The starting design is a 123-residue nanobody that lies across the β-strands of its target, a DUF6898 domain-containing protein from Alphaproteobacteria.

Target: MSMQSKNITLNEVLIEFRTIGKVTRVSAIDPITNTEVVTVGDTSRGRKELARVAEQKLRYVLSRNIDKISG

Starting nanobody: QVQLQESGGGLVQAGSSLRLACAATGSVFSISRMGWYRQAPGKQRGMVAIIFSDGSTYYADSVKGRFTISRDNAKNTVYLQMNSLKPEDTATYYCHAPAYPRDVASAEYDKYWGQGTQVTVSS

In silico complex, binder last:
């Protein structure tokens, strides 16, 4: 089984893909805070869309952590 | 369940080299990537280097060209070769490995950290 993952840095965000059957697990990591979120999506959606969803979740989680600290 | 054990830290003079090792035991088949992080007193823990399952690497800008991360999959061990050490590299260095279910694409994962190994670089 070949490794299909690519590391994509968007505003210091790392993206790792792992495809298992018809679904792909996507990890989005902020290396500064070591915050990681994981999403699972249909592999047919393509890497660009899968990465977008994971990054969106990461940005949401990071914004909530800031709000908790400042609140 | 994964256990991570760091070794190789110490007190050295600036310009010296050290090699850290992190051995993983337990459910090691669930580990995808491994990395080194460091924390100096009064600072947040920061990424130093990550090695992915495909062998690709990512480094913090502050260590590029001086540090090299590598992995021995047969021993489930990750190394950090640290050359040209500077006083600002002084920190506790932690090994990190997230673990995921092997046969199921799941959003669930566990985070594993070693106990840390101290690196002190005197000027």
């Amino acid at each position: 089984m070949s490794m299909q993952s690519k590391n994509i840095t968007l505003n210091e965000v790392l993206i790792e893909f792992r495809t298992i059957g018809k679904v792909t697990r996507v990890s989005a990591i902020d290396p500064i805070t070591n915050t990681e979120v994981v999403t699972v999506g249909d592999t047919s959606r393509g890497r660009k869309e899968l990465a977008r969803v994971a990054e969106q979740k990461l940005r949401y989680v990071l914004s909530r952590n800031i709000d908790k600290i400042s609140g | 369940q994964v256990q991570l054990q760091e070794s190789g830290g110490g007190l050295v003079q600036a310009g010296s080299s050290l090699r850290l090792a992190c051995a993983a035991t337990g459910s090691v088949f669930s580990i995808s990537r491994m990395g080194w992080y460091r924390q100096a007193p009064g600072k947040q823990r920061g990424m130093v280097a990550i090695i992915f399952s495909d062998g690709s690497t990512y480094y913090a800008d502050s260590v590029k060209g001086r540090f090299t991360i590598s992995r021995d999959n047969a021993k489930n061990t990750v190394y950090l070769q640290m050359n040209s050490l500077k006083p600002e590299d002084t920190a506790t260095y932690y090994c990190h490995a997230p673990a995921y279910p092997r046969d199921v694409a799941s959003a669930e994962y566990d985070k594993y950290w070693g106990q840390g190994t101290q690196v002190t670089v005197s000027s």

Residues are numbered sequentially along each chain, without an antibody numbering scheme. Every structure and binding effect here is a computational prediction rather than a laboratory measurement.

In the binder's CDR1, Arg33 forms salt bridges with target Glu16 and Glu36, and Ser32 hydrogen-bonds to Glu16. Phe52 and Tyr58 of CDR2 cover target Leu14, while framework Tyr37 and Met47 meet target Asn34 and Pro31. From CDR3, Tyr100 and Tyr109 hydrogen-bond to target Glu36, and Ala105 and Ala107 rest on target Val23 and Val38, respectively.

## Variant 1: position 98

With histidine in place of Pro98, predicted binding deteriorates relative to the starting design. This CDR3 proline only grazes target Glu36, and the variant has no reliable pose. Proline's rigid ring may matter for the loop's shape.

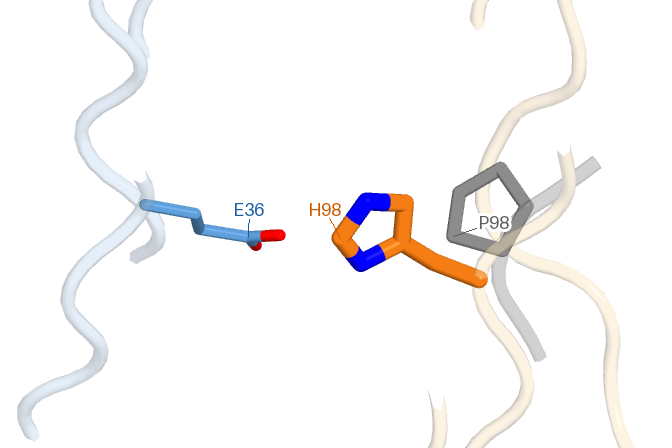
Histidine in place of Pro98 near target Glu36, with the old side chain gray, the new one orange and target residues blue. The close-ups each come from a single predicted structure, whose polar contacts are dashed; some don't hold up in repeat predictions, and the text doesn't count them.

## Variant 2: position 98

The variant with glutamine in place of Pro98 is also predicted to bind worse, and is dropped. Again its placement is uncertain. Losing ground with such different replacements suggests that the backbone restraint of proline is what counts.

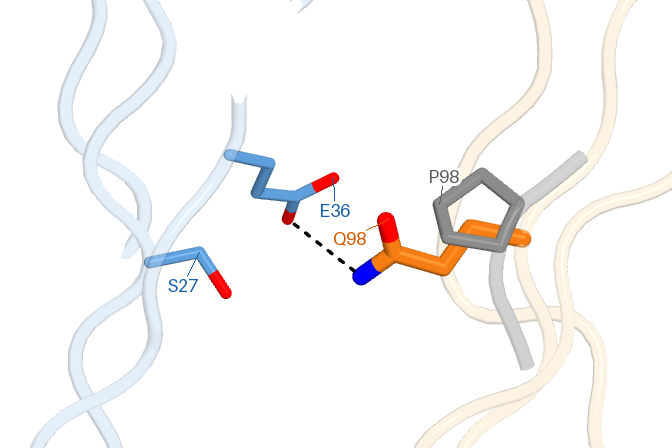
Glutamine in place of Pro98, with target Ser27 and Glu36.

## Variant 3: position 33

With lysine in place of Arg33, the modelled interaction weakens. The arginine bridges target Glu16 and Glu36 and leans on Ile29. Lysine keeps the charge, but without a dependable pose the contacts cannot explain the loss.

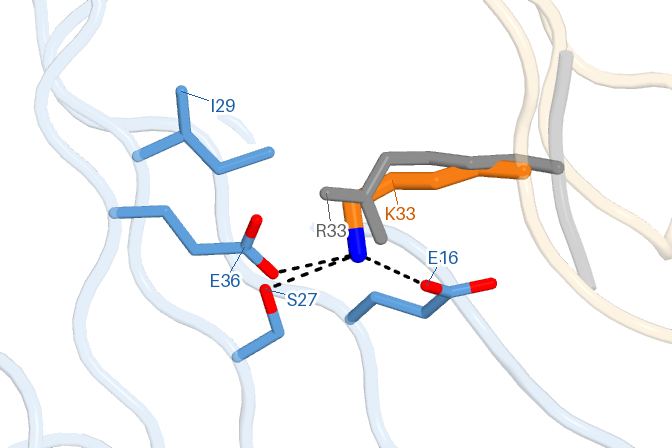
Lysine in place of Arg33, with target Glu16, Ser27, Ile29 and Glu36.

## Variant 4: position 105

Glutamate in place of Ala105 roughly ties with the best design so far on predicted affinity. Like alanine, it rests on target Val23, and its charge finds no partner. Elsewhere, binder Ser32 loses its hydrogen bond to target Glu16. Alanine stays.

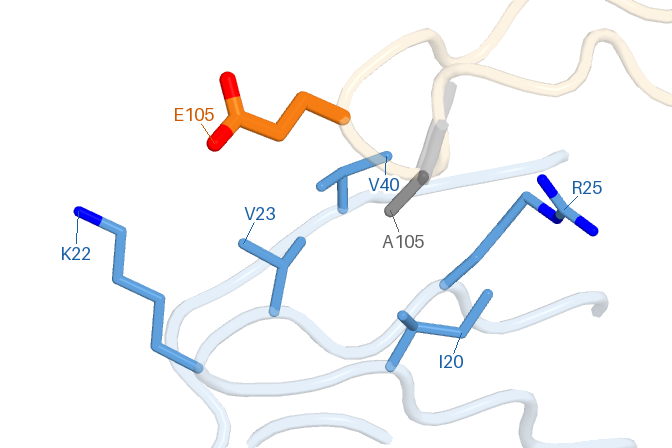
Glutamate in place of Ala105, near target Lys22, Val23 and Arg25.

## Variant 5: positions 52, 106 and 107

With tyrosine in place of Phe52, glutamine in place of Ser106 and phenylalanine in place of Ala107, predicted affinity falls sharply. Originally, Phe52 covers target Leu14 and Glu16, Ser106 skims the surface, and Ala107 touches target Val38. Every replacement is larger, so crowding is possible, but no clear pose emerges and no edit can be singled out.

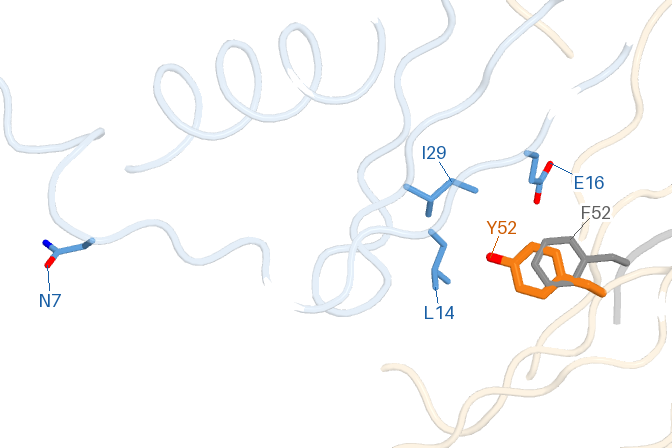
Tyrosine in place of Phe52, near target Leu14, Glu16 and Ile29.

## Variant 6: position 33

Carrying phenylalanine in place of Arg33, the binder is predicted to fall far short of the best design so far. Its pose is unresolved, but an uncharged ring cannot form arginine's salt bridges with target Glu16 and Glu36, a likely reason for the large loss.

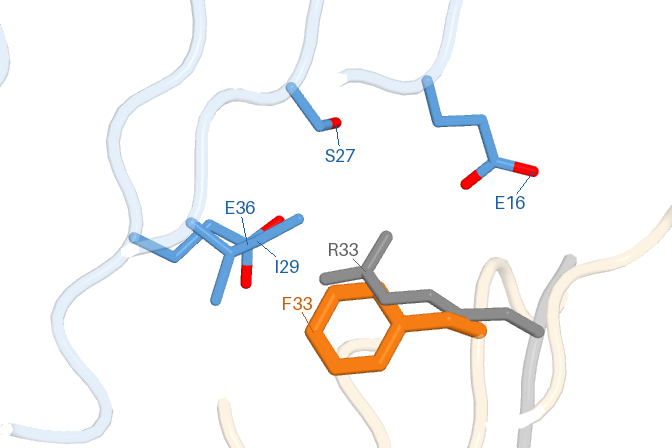
Phenylalanine in place of Arg33, with target Glu16, Ile29 and Glu36.

## Variant 7: positions 33, 58 and 106

With glutamate in place of Arg33, isoleucine in place of Tyr58 and threonine in place of Ser106, computed binding deteriorates greatly. No pose is trustworthy. Glutamate could repel target Glu16 and Glu36, though removing the tyrosine ring from target Leu14 and Pro31 may also contribute.

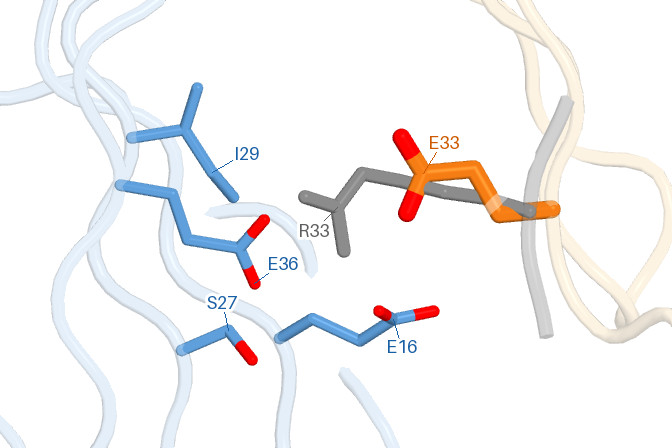
Glutamate in place of Arg33, laid onto the earlier pose, with target Glu16 and Glu36.

## Variant 8: position 106

Valine in place of Ser106 brings no clear predicted gain or loss. Serine brushes target Arg25, Val38 and Val40, and valine stays similarly peripheral, although binder Val104 now meets target Arg18. The edit is not kept.

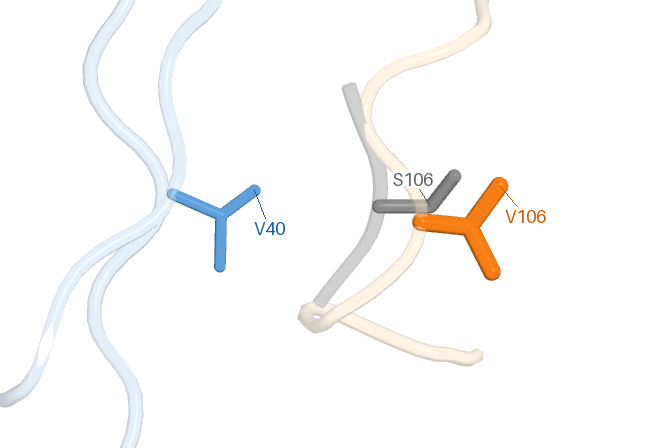
Valine in place of Ser106, beside target Val40.

## Variant 9: position 56

With leucine in place of Ser56, the modelled interaction is essentially preserved. Neither side chain at this CDR2 position stays in touch with the target, so the added hydrophobic surface apparently has nothing to cover. Serine stays.

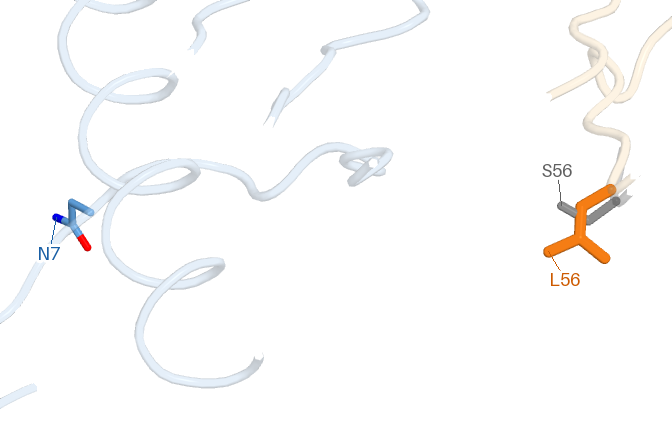
Leucine in place of Ser56, with target Asn7.

## Variant 10: positions 50, 52 and 100

The variant with alanine in place of Ile50, tyrosine in place of Phe52 and tryptophan in place of Tyr100 loses heavily on predicted affinity. It has no convincing pose. Ile50 only grazes target Leu14, but Tyr100 lies on target Arg25 and hydrogen-bonds to Ser27 and Glu36. Tryptophan lacks its hydroxyl, a plausible cost. The tyrosine at 52, shared with variant 5, is another suspect.

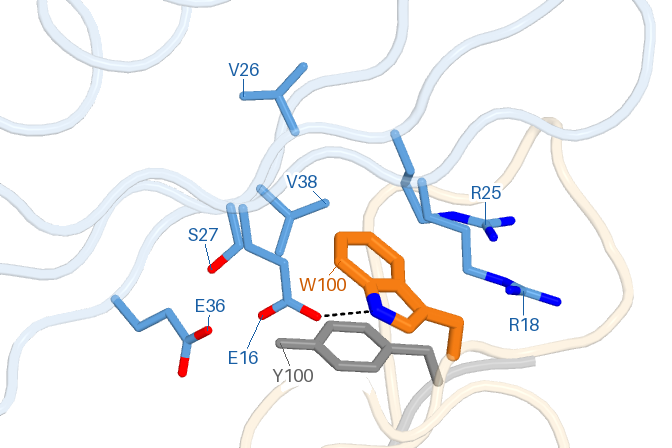
Tryptophan in place of Tyr100, near target Arg25, Ser27 and Glu36.

## Variant 11: position 107

With glutamate in place of Ala107, predicted affinity increases. Alanine reaches only target Val38, whereas glutamate lies along Val38, Thr39 and Val40 and forms a salt bridge with Lys57 on the target's helix. Its length and charge both seem useful here. Binder Ala105 also picks up target Val40. This becomes the best design so far.

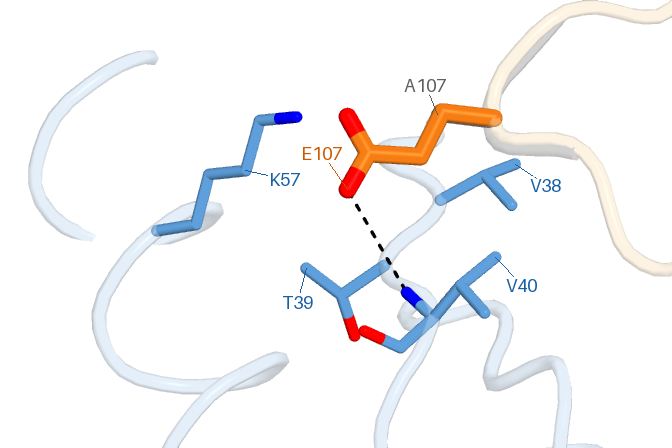
Glutamate in place of Ala107, with target Val38, Thr39, Val40 and Lys57.

## Variant 12: positions 32, 33 and 103

Carrying aspartate in place of Ser32, lysine in place of Arg33 and arginine in place of Asp103, the binder is predicted to badly underperform the best design so far. Its position on the target is uncertain. Aspartate would put a negative charge where serine hydrogen-bonds to target Glu16, and the edit at 103 reverses a charge near target Ile20. Their effects cannot be separated from that of lysine, which already loses on its own in variant 3.

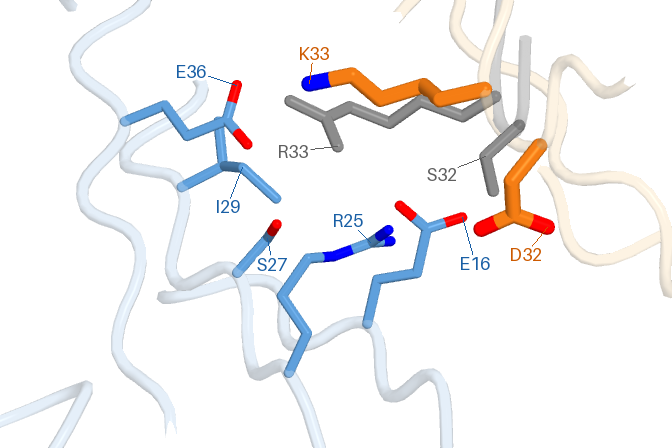
Aspartate in place of Ser32 and lysine in place of Arg33, laid onto the earlier pose, with target Glu16 and Glu36.

## Variant 13: position 109

With histidine in place of Tyr109, predicted binding deteriorates. Histidine still lies against target Glu36 and Val38, but tyrosine's hydrogen bond to the Glu36 backbone disappears, and binder Ala105 leaves target Val23. The smaller, more polar ring may cover this patch less well. Tyrosine stays.

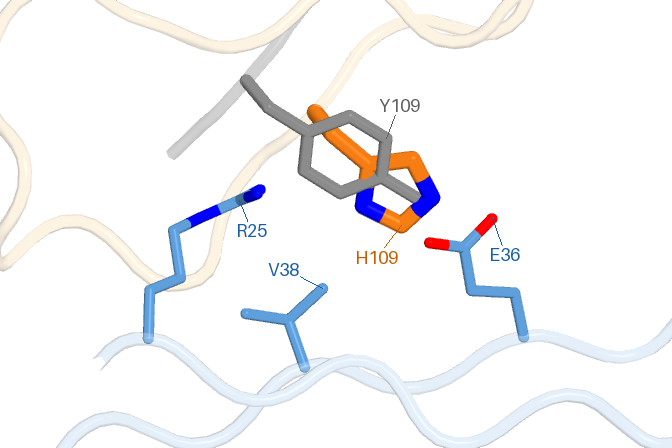
Histidine in place of Tyr109, with target Arg25, Glu36 and Val38.

## Variant 14: position 105

The variant with tyrosine in place of Ala105 is predicted to bind better, and becomes the best design so far. Alanine touches target Val23 and Val40; tyrosine keeps only Val23, while binder Val104 gains target Ile20. A broad ring may cover Val23 better than alanine or glutamate does, though the contacts only partly explain the gain.

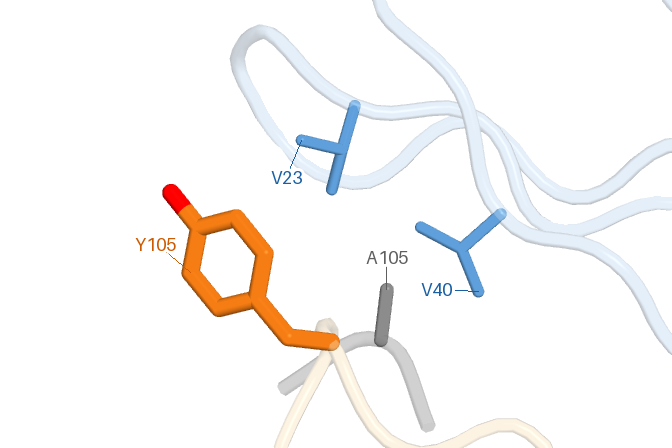
Tyrosine in place of Ala105, with the old binder laid onto the new pose beside target Val23 and Val40.

## Variant 15: positions 33, 104 and 109

With lysine in place of Arg33, proline in place of Val104 and phenylalanine in place of Tyr109, the modelled interaction strengthens, and all three edits carry forward. Lysine keeps the salt bridges to target Glu16 and Glu36 and hydrogen-bonds to target Ser27, which binder Tyr100 releases. Proline retains target Ile20, gives up Val23 and may stiffen CDR3. Binder Pro98 now rests against target Glu36.

Phenylalanine covers target Glu36 and Val38 without the backbone hydrogen bond, so that bond's loss is probably not the whole explanation for variant 13. No edit earns individual credit, and lysine's earlier loss suggests that its effect depends on the rest of the binder.

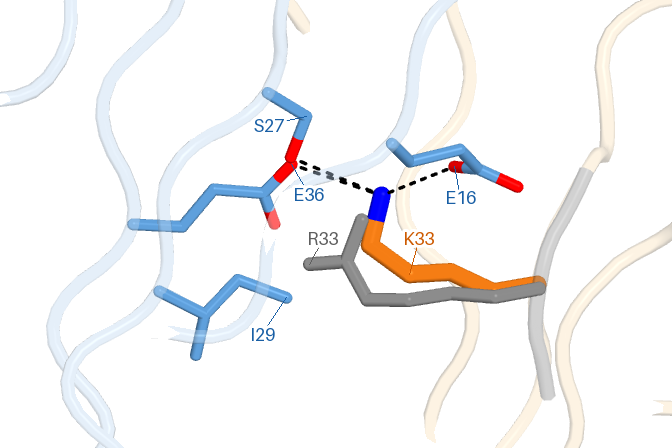
Lysine in place of Arg33, with target Glu16, Ser27, Ile29 and Glu36.

## Variant 16: positions 100, 105 and 107

Against the best design so far, the variant with threonine in place of Tyr100, arginine in place of Tyr105 and aspartate in place of Glu107 loses by a wide margin on predicted affinity. No credible pose remains. The edits remove rings from target Arg25, Val38 and Val23 and shorten the side chain reaching target Lys57; any of these could matter.

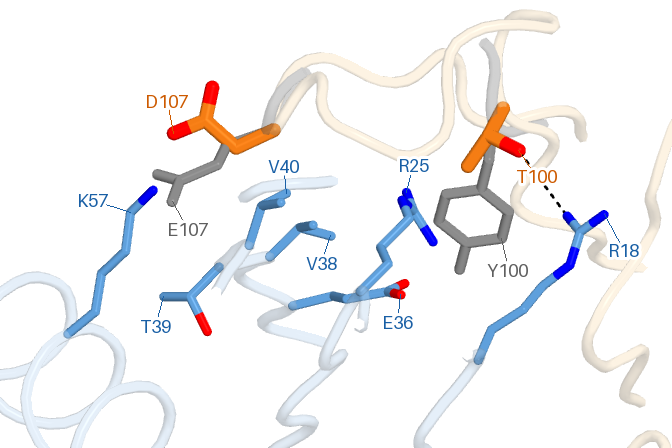
Threonine in place of Tyr100 and aspartate in place of Glu107, with target Arg25, Glu36, Val38 and Lys57.

## What the predictions favor

The best design overall is variant 15, carrying Lys33, Pro104, Tyr105, Glu107 and Phe109. It is predicted to bind far better than the start, with moderate confidence in its modelled interface.

Final nanobody: QVQLQESGGGLVQAGSSLRLACAATGSVFSISKMGWYRQAPGKQRGMVAIIFSDGSTYYADSVKGRFTISRDNAKNTVYLQMNSLKPEDTATYYCHAPAYPRDPYSEEFDKYWGQGTQVTVSS

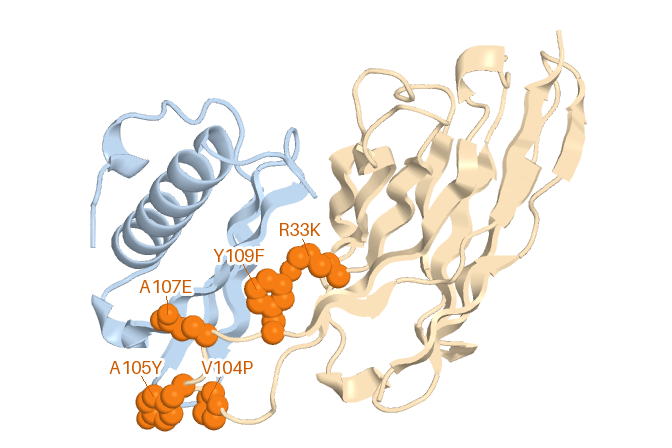
The final complex, with the target pale blue, the binder pale orange and side chains that differ from the start as orange spheres.

The predictions favor complementary charges: a positive side chain at binder position 33 between target Glu16 and Glu36, and glutamate at 107 reaching target Lys57. Arginine serves at 33, while lysine is favored only in the final combination. Around these charges, the binder does best with tyrosine at 105 over target Val23 and phenylalanine or tyrosine at 109 over target Val38.

Binder Ser32, Phe52, Tyr58 and Tyr100 also carry the interface and look worth keeping, although they are changed only in combinations. The substitutions at 56 and 106, tested singly, offer little. The predictions argue against replacing Pro98, removing the positive charge at 33 or putting histidine at 109 and, more tentatively, against placing acidic side chains beside the target's Glu16 and Glu36.